Student: The target is the cyanophage baseplate Pam3 plug gp18 domain-containing protein.

Its sequence is: MNVFNVVDYADQQFGTIINGRRVTIRLRYNGTNDRWSFDLSIDDLPVLTGRRIVTGVDLLKPFNFGLGAIFAVAVTPGAVPDRAALPAGTVLLFQASDEEVEAAAA

The starting minibinder is: DNAYSGSRINIALILKGGRTRTLSAPRKKKLSRSDMRKLSKRDLALIRRAARGDRNLALQLMAARMIAKAANPDMTDDDFERILRENGFLQ

Predicted starting complex, target first:
């Protein structure tokens, strides 16, 4: 299971390899609702746009991309994924493999 | 299942370490790949029993276990099982 390194910029992008595919994640801050969203591309094909980051749920649901799960967790009680929380690490963004999710949730 | 609060994470694992880092993590480094430890097969099996098919709870417990390992490297799998039982996740 991986944790994303969120830097202190309102718009950022990074890539990784998951199951042999190039996955690109773009994080963007929205000042109107004081929340982050992400866009997801697989092999340069956009598959999600503007997915709001909230805690407590699999952010890829209900889709099946073969990327396991992406989810946000508050480290500090009551923390929300606002502008400062993701870069500060008071809310962390994780990716779990399909194998880990199958073992833990099946 | 759609609106888990952070309170489930706080109840189960992070606070059960009995540690508040004295610094409320003020220079808290963002967790990196080099700081993270893989969840053991036993960790995943315990989480499966605790989550009882609730995917979102399983994901939260997975994260809580990784955070606890980073914060308390001496915590054993037996400690994790005890914490889960004490918080009502295991019977």
């Amino acid at each position: 299971m991986n944790v994303f390194n969120v830097v202190d910029y309102a718009d950022q992008q990074f890539g990784t390899i998951i199951n042999g595919r190039r996955v690109t994640i773009r994080l963007r801050y929205n000042g109107t609702n004081d929340r982050w969203s992400f866009d997801l591309s697989i092999d340069d094909l956009p598959v999600l746009t503007g997915r709001r980051i909230v805690t407590g749920v699999d952010l890829l649901k209900p889709f099946n991309f073969g990327l396991g799960a992406i989810f946000a967790v508050a480290v500090t009680p009551g923390a929300v994924p606002d502008r400062a929380a993701l870069p500060a690490g008071t809310v962390l963004l994780f990716q779990a493999s399909d194998e880990e999710v199958e073992a833990a949730a099946a | 299942d759609n609106a888990y609060s952070g309170s489930r994470i706080n109840i189960a694992l992070i606070l059960k370490g009995g540690r508040t880092r004295t610094l409320s993590a003020p220079r808290k480094k963002k967790l990196s790949r080099s700081d993270m430890r893989k969840l053991s097969k036993r960790d995943l099996a315990l989480i499966r029993r605790a989550a009882r098919g609730d995917r979102n709870l399983a994901l939260q417990l997975m994260a809580a276990r990784m955070i606890a390992k980073a914060a308390n490297p001496d915590m054993t799998d037996d400690d994790f099982e005890r914490i889960l039982r004490e918080n009502g996740f295991l019977q």

What site does it cover?

Tutor: A largely hydrophobic surface, including target strand residues Phe71, Val73, Leu92 and Phe94, nearby loops and the C-terminal helix. The binder's second helix supplies most contacts. All structures and binding effects here are computed predictions, not measurements.

Student: What does Asp1Glu do?

Tutor: Predicted binding is about unchanged, so the starting design remains the incumbent, our best so far. Neither acidic side chain makes steady target contact from this loop.

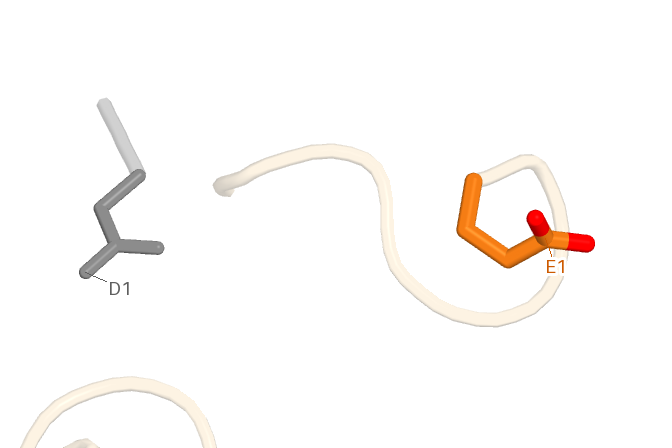
Asp1Glu, with the old side chain gray and the new orange; target residues, blue in other close-ups, are too distant to draw. These views use one predicted model apiece and draw its polar contacts as dashes; the text follows the consensus of the predictions, so the two can differ.

Student: And Tyr4Ser/Asn56Asp/Met62Ile?

Tutor: That is expected to be a much weaker binder. The pose shifts, and binder positions 4 and 56 lose touch with target Gly56, while Ile62 lacks methionine's contact with target Glu100. Asp56 gains a salt bridge to target Lys61, apparently too little compensation.

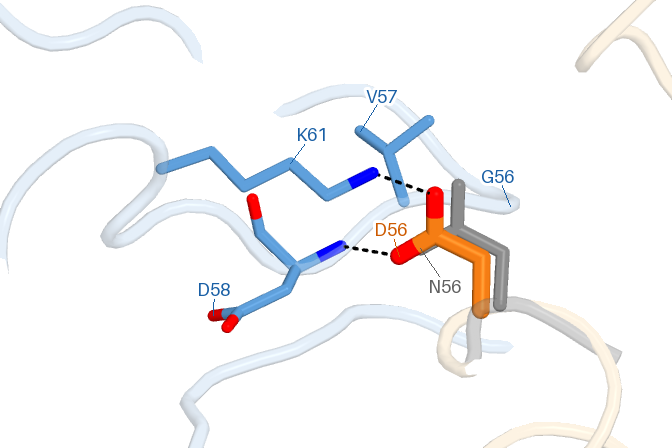
Asn56Asp beside target Gly56, Val57, Asp58 and Lys61.

Student: What about Asn56Trp/Leu59Val/Ala63Tyr?

Tutor: A far weaker binder is expected, with no reliable pose. In the incumbent's second helix, Leu59 rests on target Ala69 and Phe71, and Ala63 on target Val73 and Phe94. Shrinking one and enlarging the other may spoil the fit.

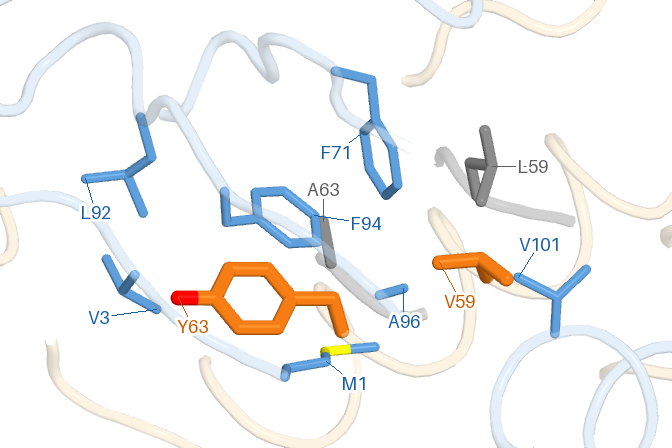
Leu59Val/Ala63Tyr among target residues including Phe71, Leu92 and Phe94.

Student: Tyr4Ile by itself?

Tutor: It is expected to bind about as well as the incumbent. This loop tyrosine only grazes target Gly56, and losing that touch seems to matter little.

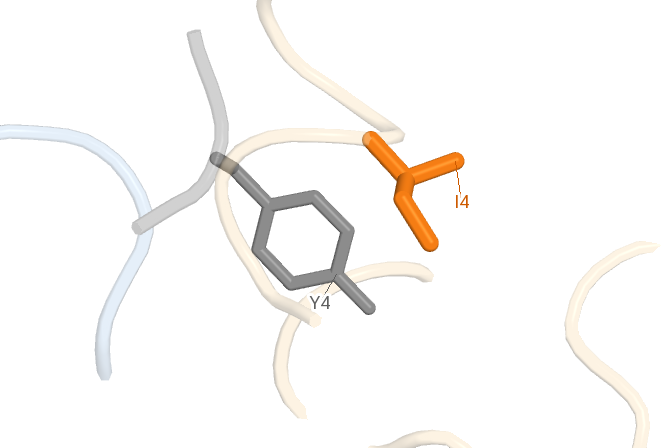
Tyr4Ile, with the old binder overlaid on the new pose and no target residue near enough to draw.

Student: How does Tyr4Asn/Asn56Lys/Leu59Glu fare?

Tutor: It is expected to be a much weaker binder, and cannot be placed with confidence. Plausibly, Glu59 brings charge into a hydrophobic patch beside target Asp58, while Lys56 could repel target Lys61.

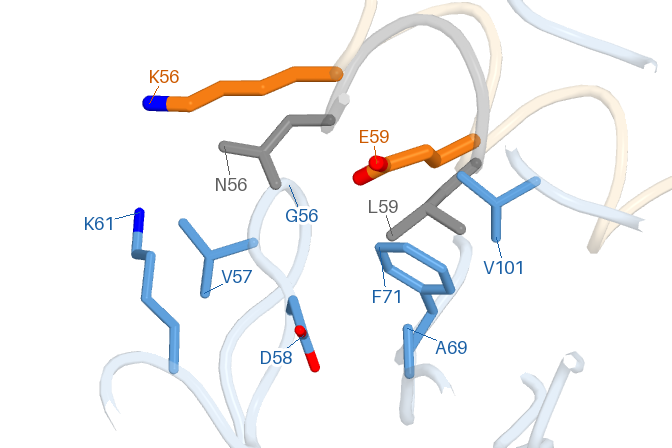
Asn56Lys/Leu59Glu near target Asp58, Lys61, Ala69 and Phe71.

Student: And Leu44Val/Arg48Glu/Ala63Arg?

Tutor: We expect a far weaker binder, its position unresolved. The incumbent's Leu44 and Arg48, on the first helix, lie against the target's C-terminal alanines. Disturbing them could hurt, as could forcing arginine against target Val73 and Phe94.

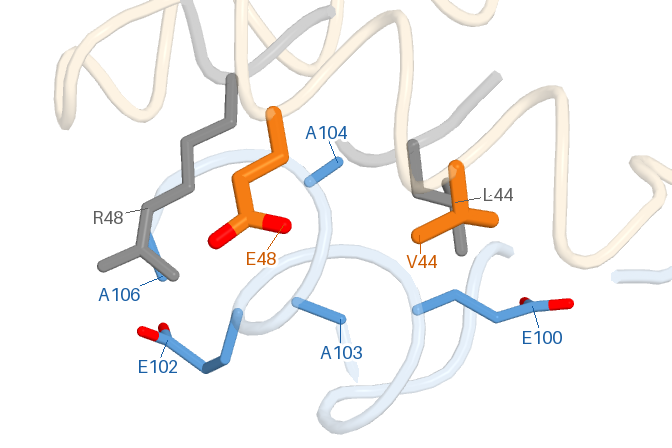
Leu44Val/Arg48Glu near target Glu100, Ala103, Ala104 and Ala106.

Student: What happens with Ala63Gly?

Tutor: This design is expected to be a stronger binder and becomes the incumbent. Gly63 only brushes the target, but binder Gln60 gains a hydrogen bond to the target's Ala72 backbone, and binder Ile67 reaches target Val73 and Val75. Glycine usually costs helix stability, yet removing the methyl group may let this helix settle closer.

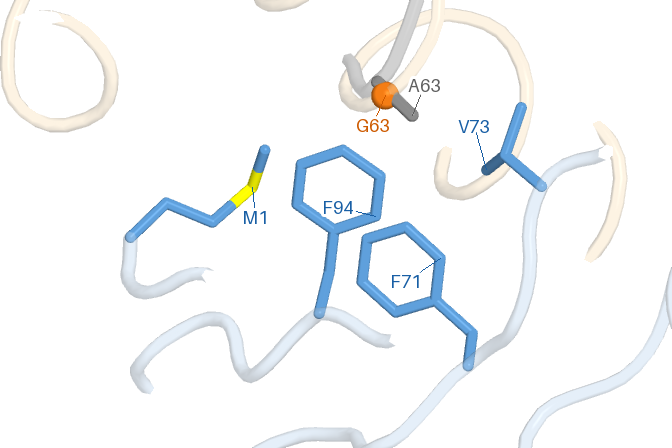
Ala63Gly facing target Met1, Phe71, Val73 and Phe94.

Student: With Gly63 carried forward, what about Leu59Trp?

Tutor: A much weaker binder is expected, and no dependable pose emerges. Leucine fits against target Asp58, Ala69 and Phe71. Tryptophan is also hydrophobic, but probably too bulky for that space.

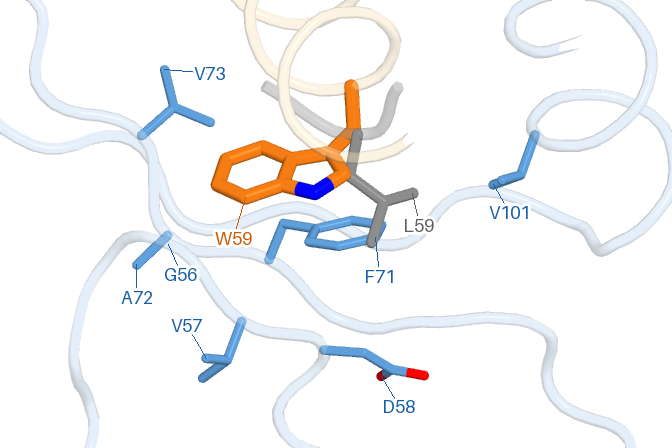
Leu59Trp near target Asp58, Phe71 and Val101.

Student: And Lys16Ile/Arg37Tyr/Asn56Leu?

Tutor: Expected binding is similar, so the incumbent stays. In a shifted pose, binder Tyr37 gains a backbone hydrogen bond with target Met1, and the same loop bonds to target Asn5. However, Leu56 loses asparagine's bond to the target's Asp58 backbone, and binder Leu31 and Met36 lose packing. Ile16 makes no lasting contact. Gains and losses may cancel.

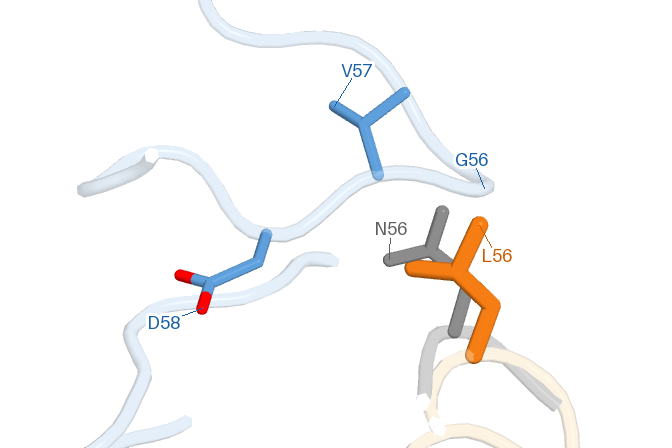
Asn56Leu beside target Gly56, Val57 and Asp58.

Student: How about Ala12Thr/Ile14Val/Met36Phe?

Tutor: It is expected to be a stronger binder, and all three substitutions enter the incumbent. The pose shifts, engaging two strand positions that had no steady contact in the previous incumbent: Thr12 pairs backbone to backbone with target Ala74, and Val14 meets target Thr55 and Gly56. In the loop, Phe36 keeps target Val3 and trades target Phe94 for Leu92. Better strand docking may help, but no substitution can be credited alone.

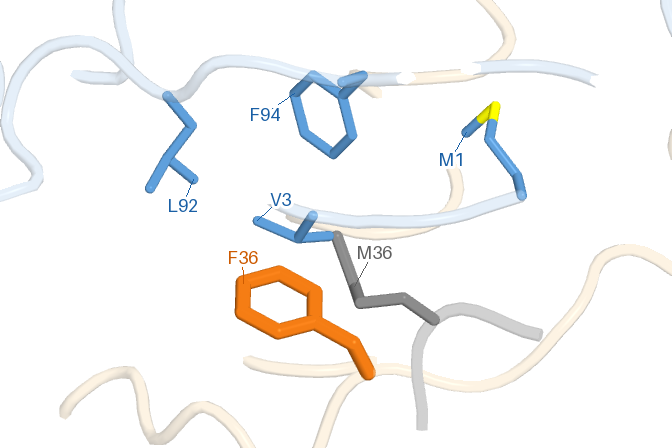
Met36Phe among target Met1, Val3, Leu92 and Phe94.

Student: What does Phe36Tyr/Arg48Lys/Gly63Lys do?

Tutor: It is expected to give a far weaker binder, with no trustworthy pose. Two changes are conservative, so Lys63 is the natural suspect, putting length and charge against a hydrophobic surface. That fits the designs with tyrosine or arginine there, though each had other substitutions too.

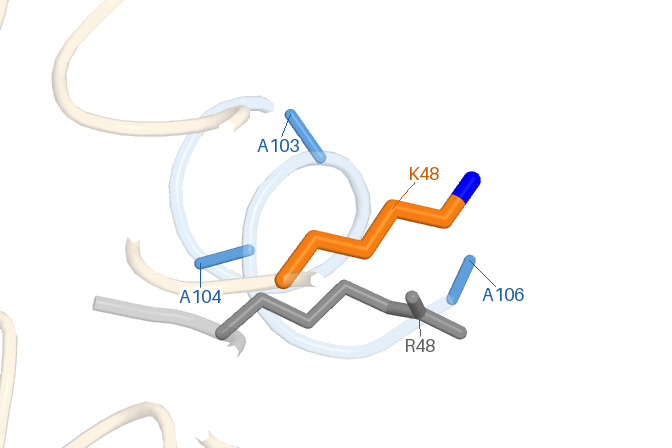
Arg48Lys beside target Ala103, Ala104 and Ala106.

Student: And Arg33Asn/Phe36Leu/Arg48Leu?

Tutor: Expect a much weaker binder. Asn33 touches target Val3 instead of Asn5, Leu36 loses target Leu92, and Leu48 loses target Ala106. Binder Leu39, Leu44 and Ile47 also shed contacts, suggesting that the loop and first helix loosen.

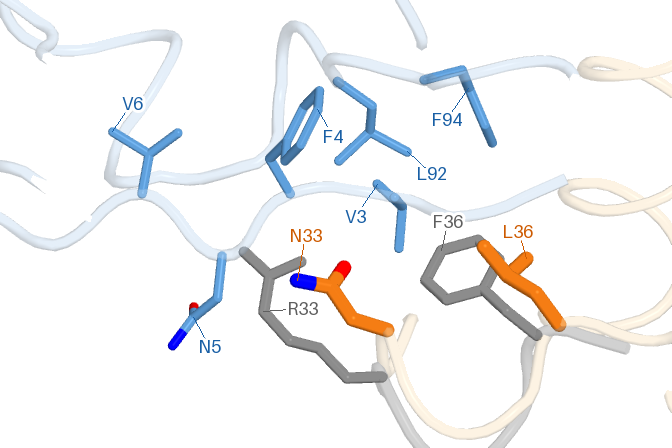
Arg33Asn/Phe36Leu near target Val3, Asn5, Leu92 and Phe94.

Student: What about Arg33Asn alone?

Tutor: Predicted binding is comparable, and the incumbent stands. Asparagine still lies against target Asn5 and adds a hydrogen bond to it. The previous loss therefore probably involves Phe36Leu, Arg48Leu or both.

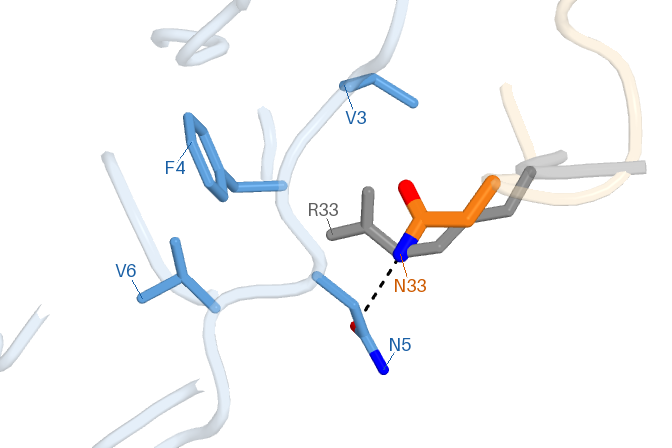
Arg33Asn beside target Val3, Phe4, Asn5 and Val6.

Student: And Ile67Tyr?

Tutor: This is expected to be a weaker binder. From the second helix, isoleucine contacts target Val73, Val75, Leu92 and Phe94, whereas tyrosine keeps only Val75 and Leu92. A branched aliphatic side chain seems to fill this patch better than a flat ring with a polar tip.

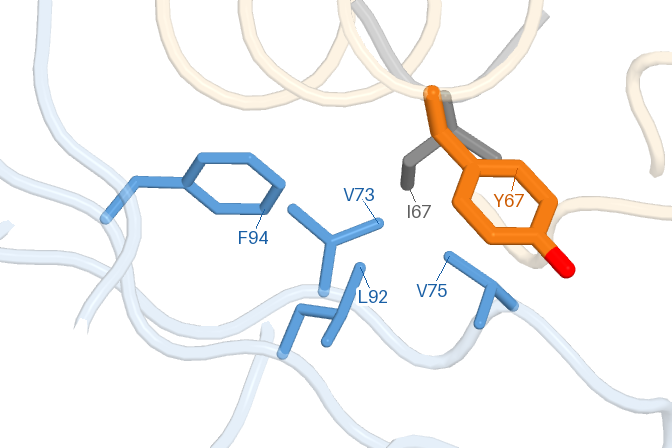
Ile67Tyr facing target Val73, Val75, Leu92 and Phe94.

Student: How does Tyr4Asp/Val14Pro/Gln60Ile compare?

Tutor: A much weaker binder is expected. Asp4 remains out of contact and Ile60 still meets target Gly56, but Pro14 only skims that glycine, and binder Thr12 loses its backbone bond to target Ala74. Proline, rigid and lacking an amide hydrogen, may distort the strand.

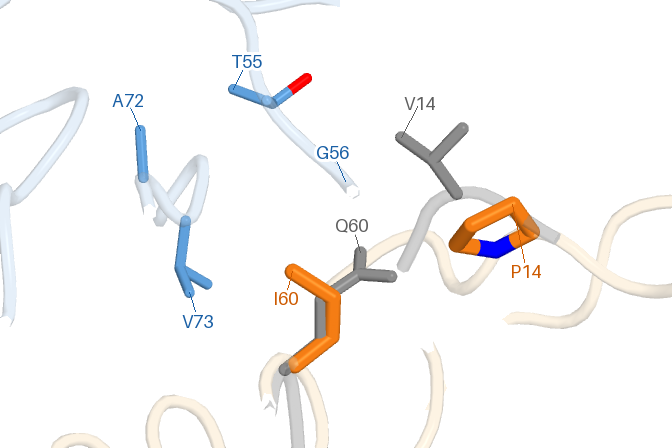
Val14Pro/Gln60Ile near target Thr55, Gly56, Ala72 and Val73.

Student: What about Ile11Val/Leu44Phe/Ala58Lys?

Tutor: That design is expected to be a weaker binder. Val11 and Phe44 keep their predecessors' partners. Lys58 hydrogen-bonds to the target's Val101 backbone but gives up alanine's packing against target Ala104 and Ala105. Binder Ile47 and Arg55 lose contacts there too, so lysine may wedge the helices apart.

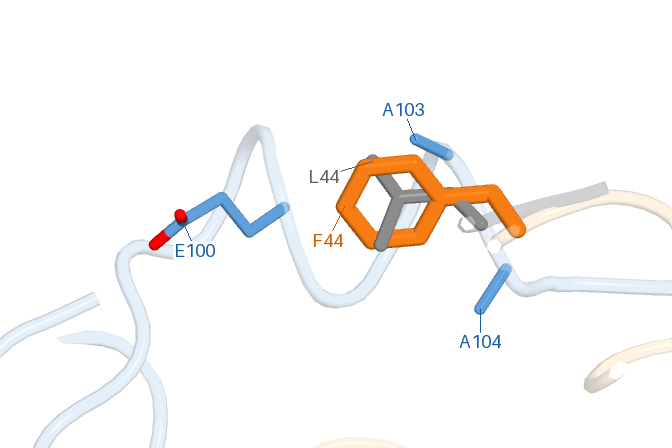
Leu44Phe beside target Glu100, Ala103 and Ala104.

Student: And Arg55Trp/Asn56Thr/Leu59Met?

Tutor: It is expected to be a far weaker binder. All three new side chains touch target Phe71, but target Asp58 loses both its salt bridge with binder Arg55 and its backbone bond with binder Asn56. Binder Ala58, Met62 and Ile67 also lose contacts. The new packing apparently cannot replace all this.

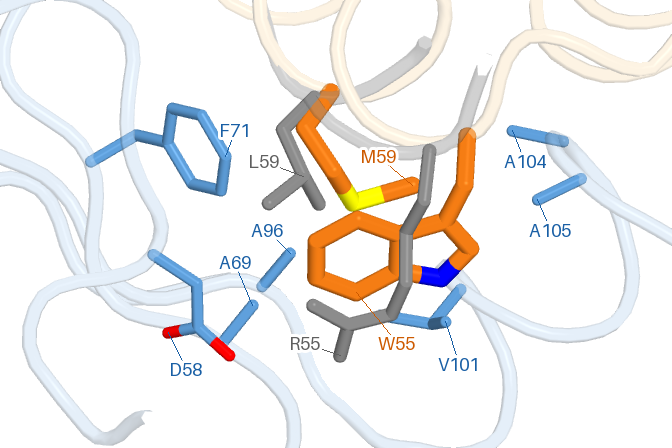
Arg55Trp/Leu59Met near target Asp58, Ala69, Phe71 and Val101.

Student: Which design is best overall?

Tutor: The one carrying Ala12Thr/Ile14Val/Met36Phe/Ala63Gly. It is expected to be a much stronger binder than the start, with a confidently predicted interface.

Its sequence is: DNAYSGSRINITLVLKGGRTRTLSAPRKKKLSRSDFRKLSKRDLALIRRAARGDRNLALQLMGARMIAKAANPDMTDDDFERILRENGFLQ

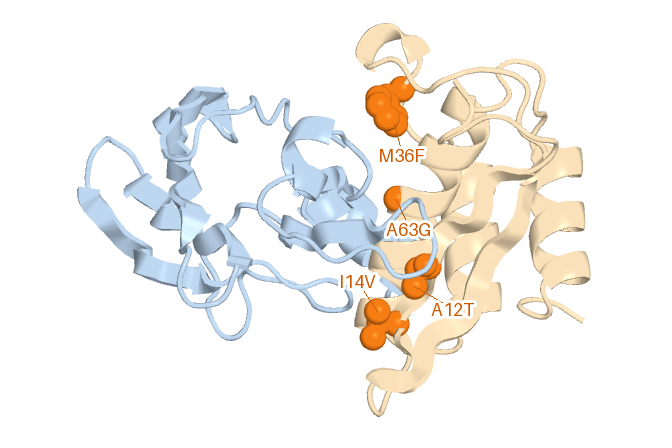
The final complex, with the target pale blue, the binder pale orange and side chains that differ from the start as orange spheres.

Student: So what does this target want from a binder?

Tutor: The predictions favor a closely seated second helix, with glycine at binder position 63 and the aliphatic Leu59 and Ile67 covering the target's hydrophobic strands. Single substitutions support those choices most directly.

Combined substitutions suggest keeping the binder's small Ala58 and its Arg48 against the target's C-terminal alanines, binder Arg55 paired with target Asp58, and binder Phe36 over target Val3 and Leu92. They also favor a binder strand with Thr12 and Val14 that bonds to the target's Ala74 backbone. Binder positions 1, 4 and 33 tolerate the single changes tried, and the hydrogen bond from binder Asn56 seems dispensable when other contacts form.

The predictions argue against tryptophan at binder position 59 and tyrosine at 67, and, less directly, against charge at 59, long side chains at 58 or 63, and proline in the strand.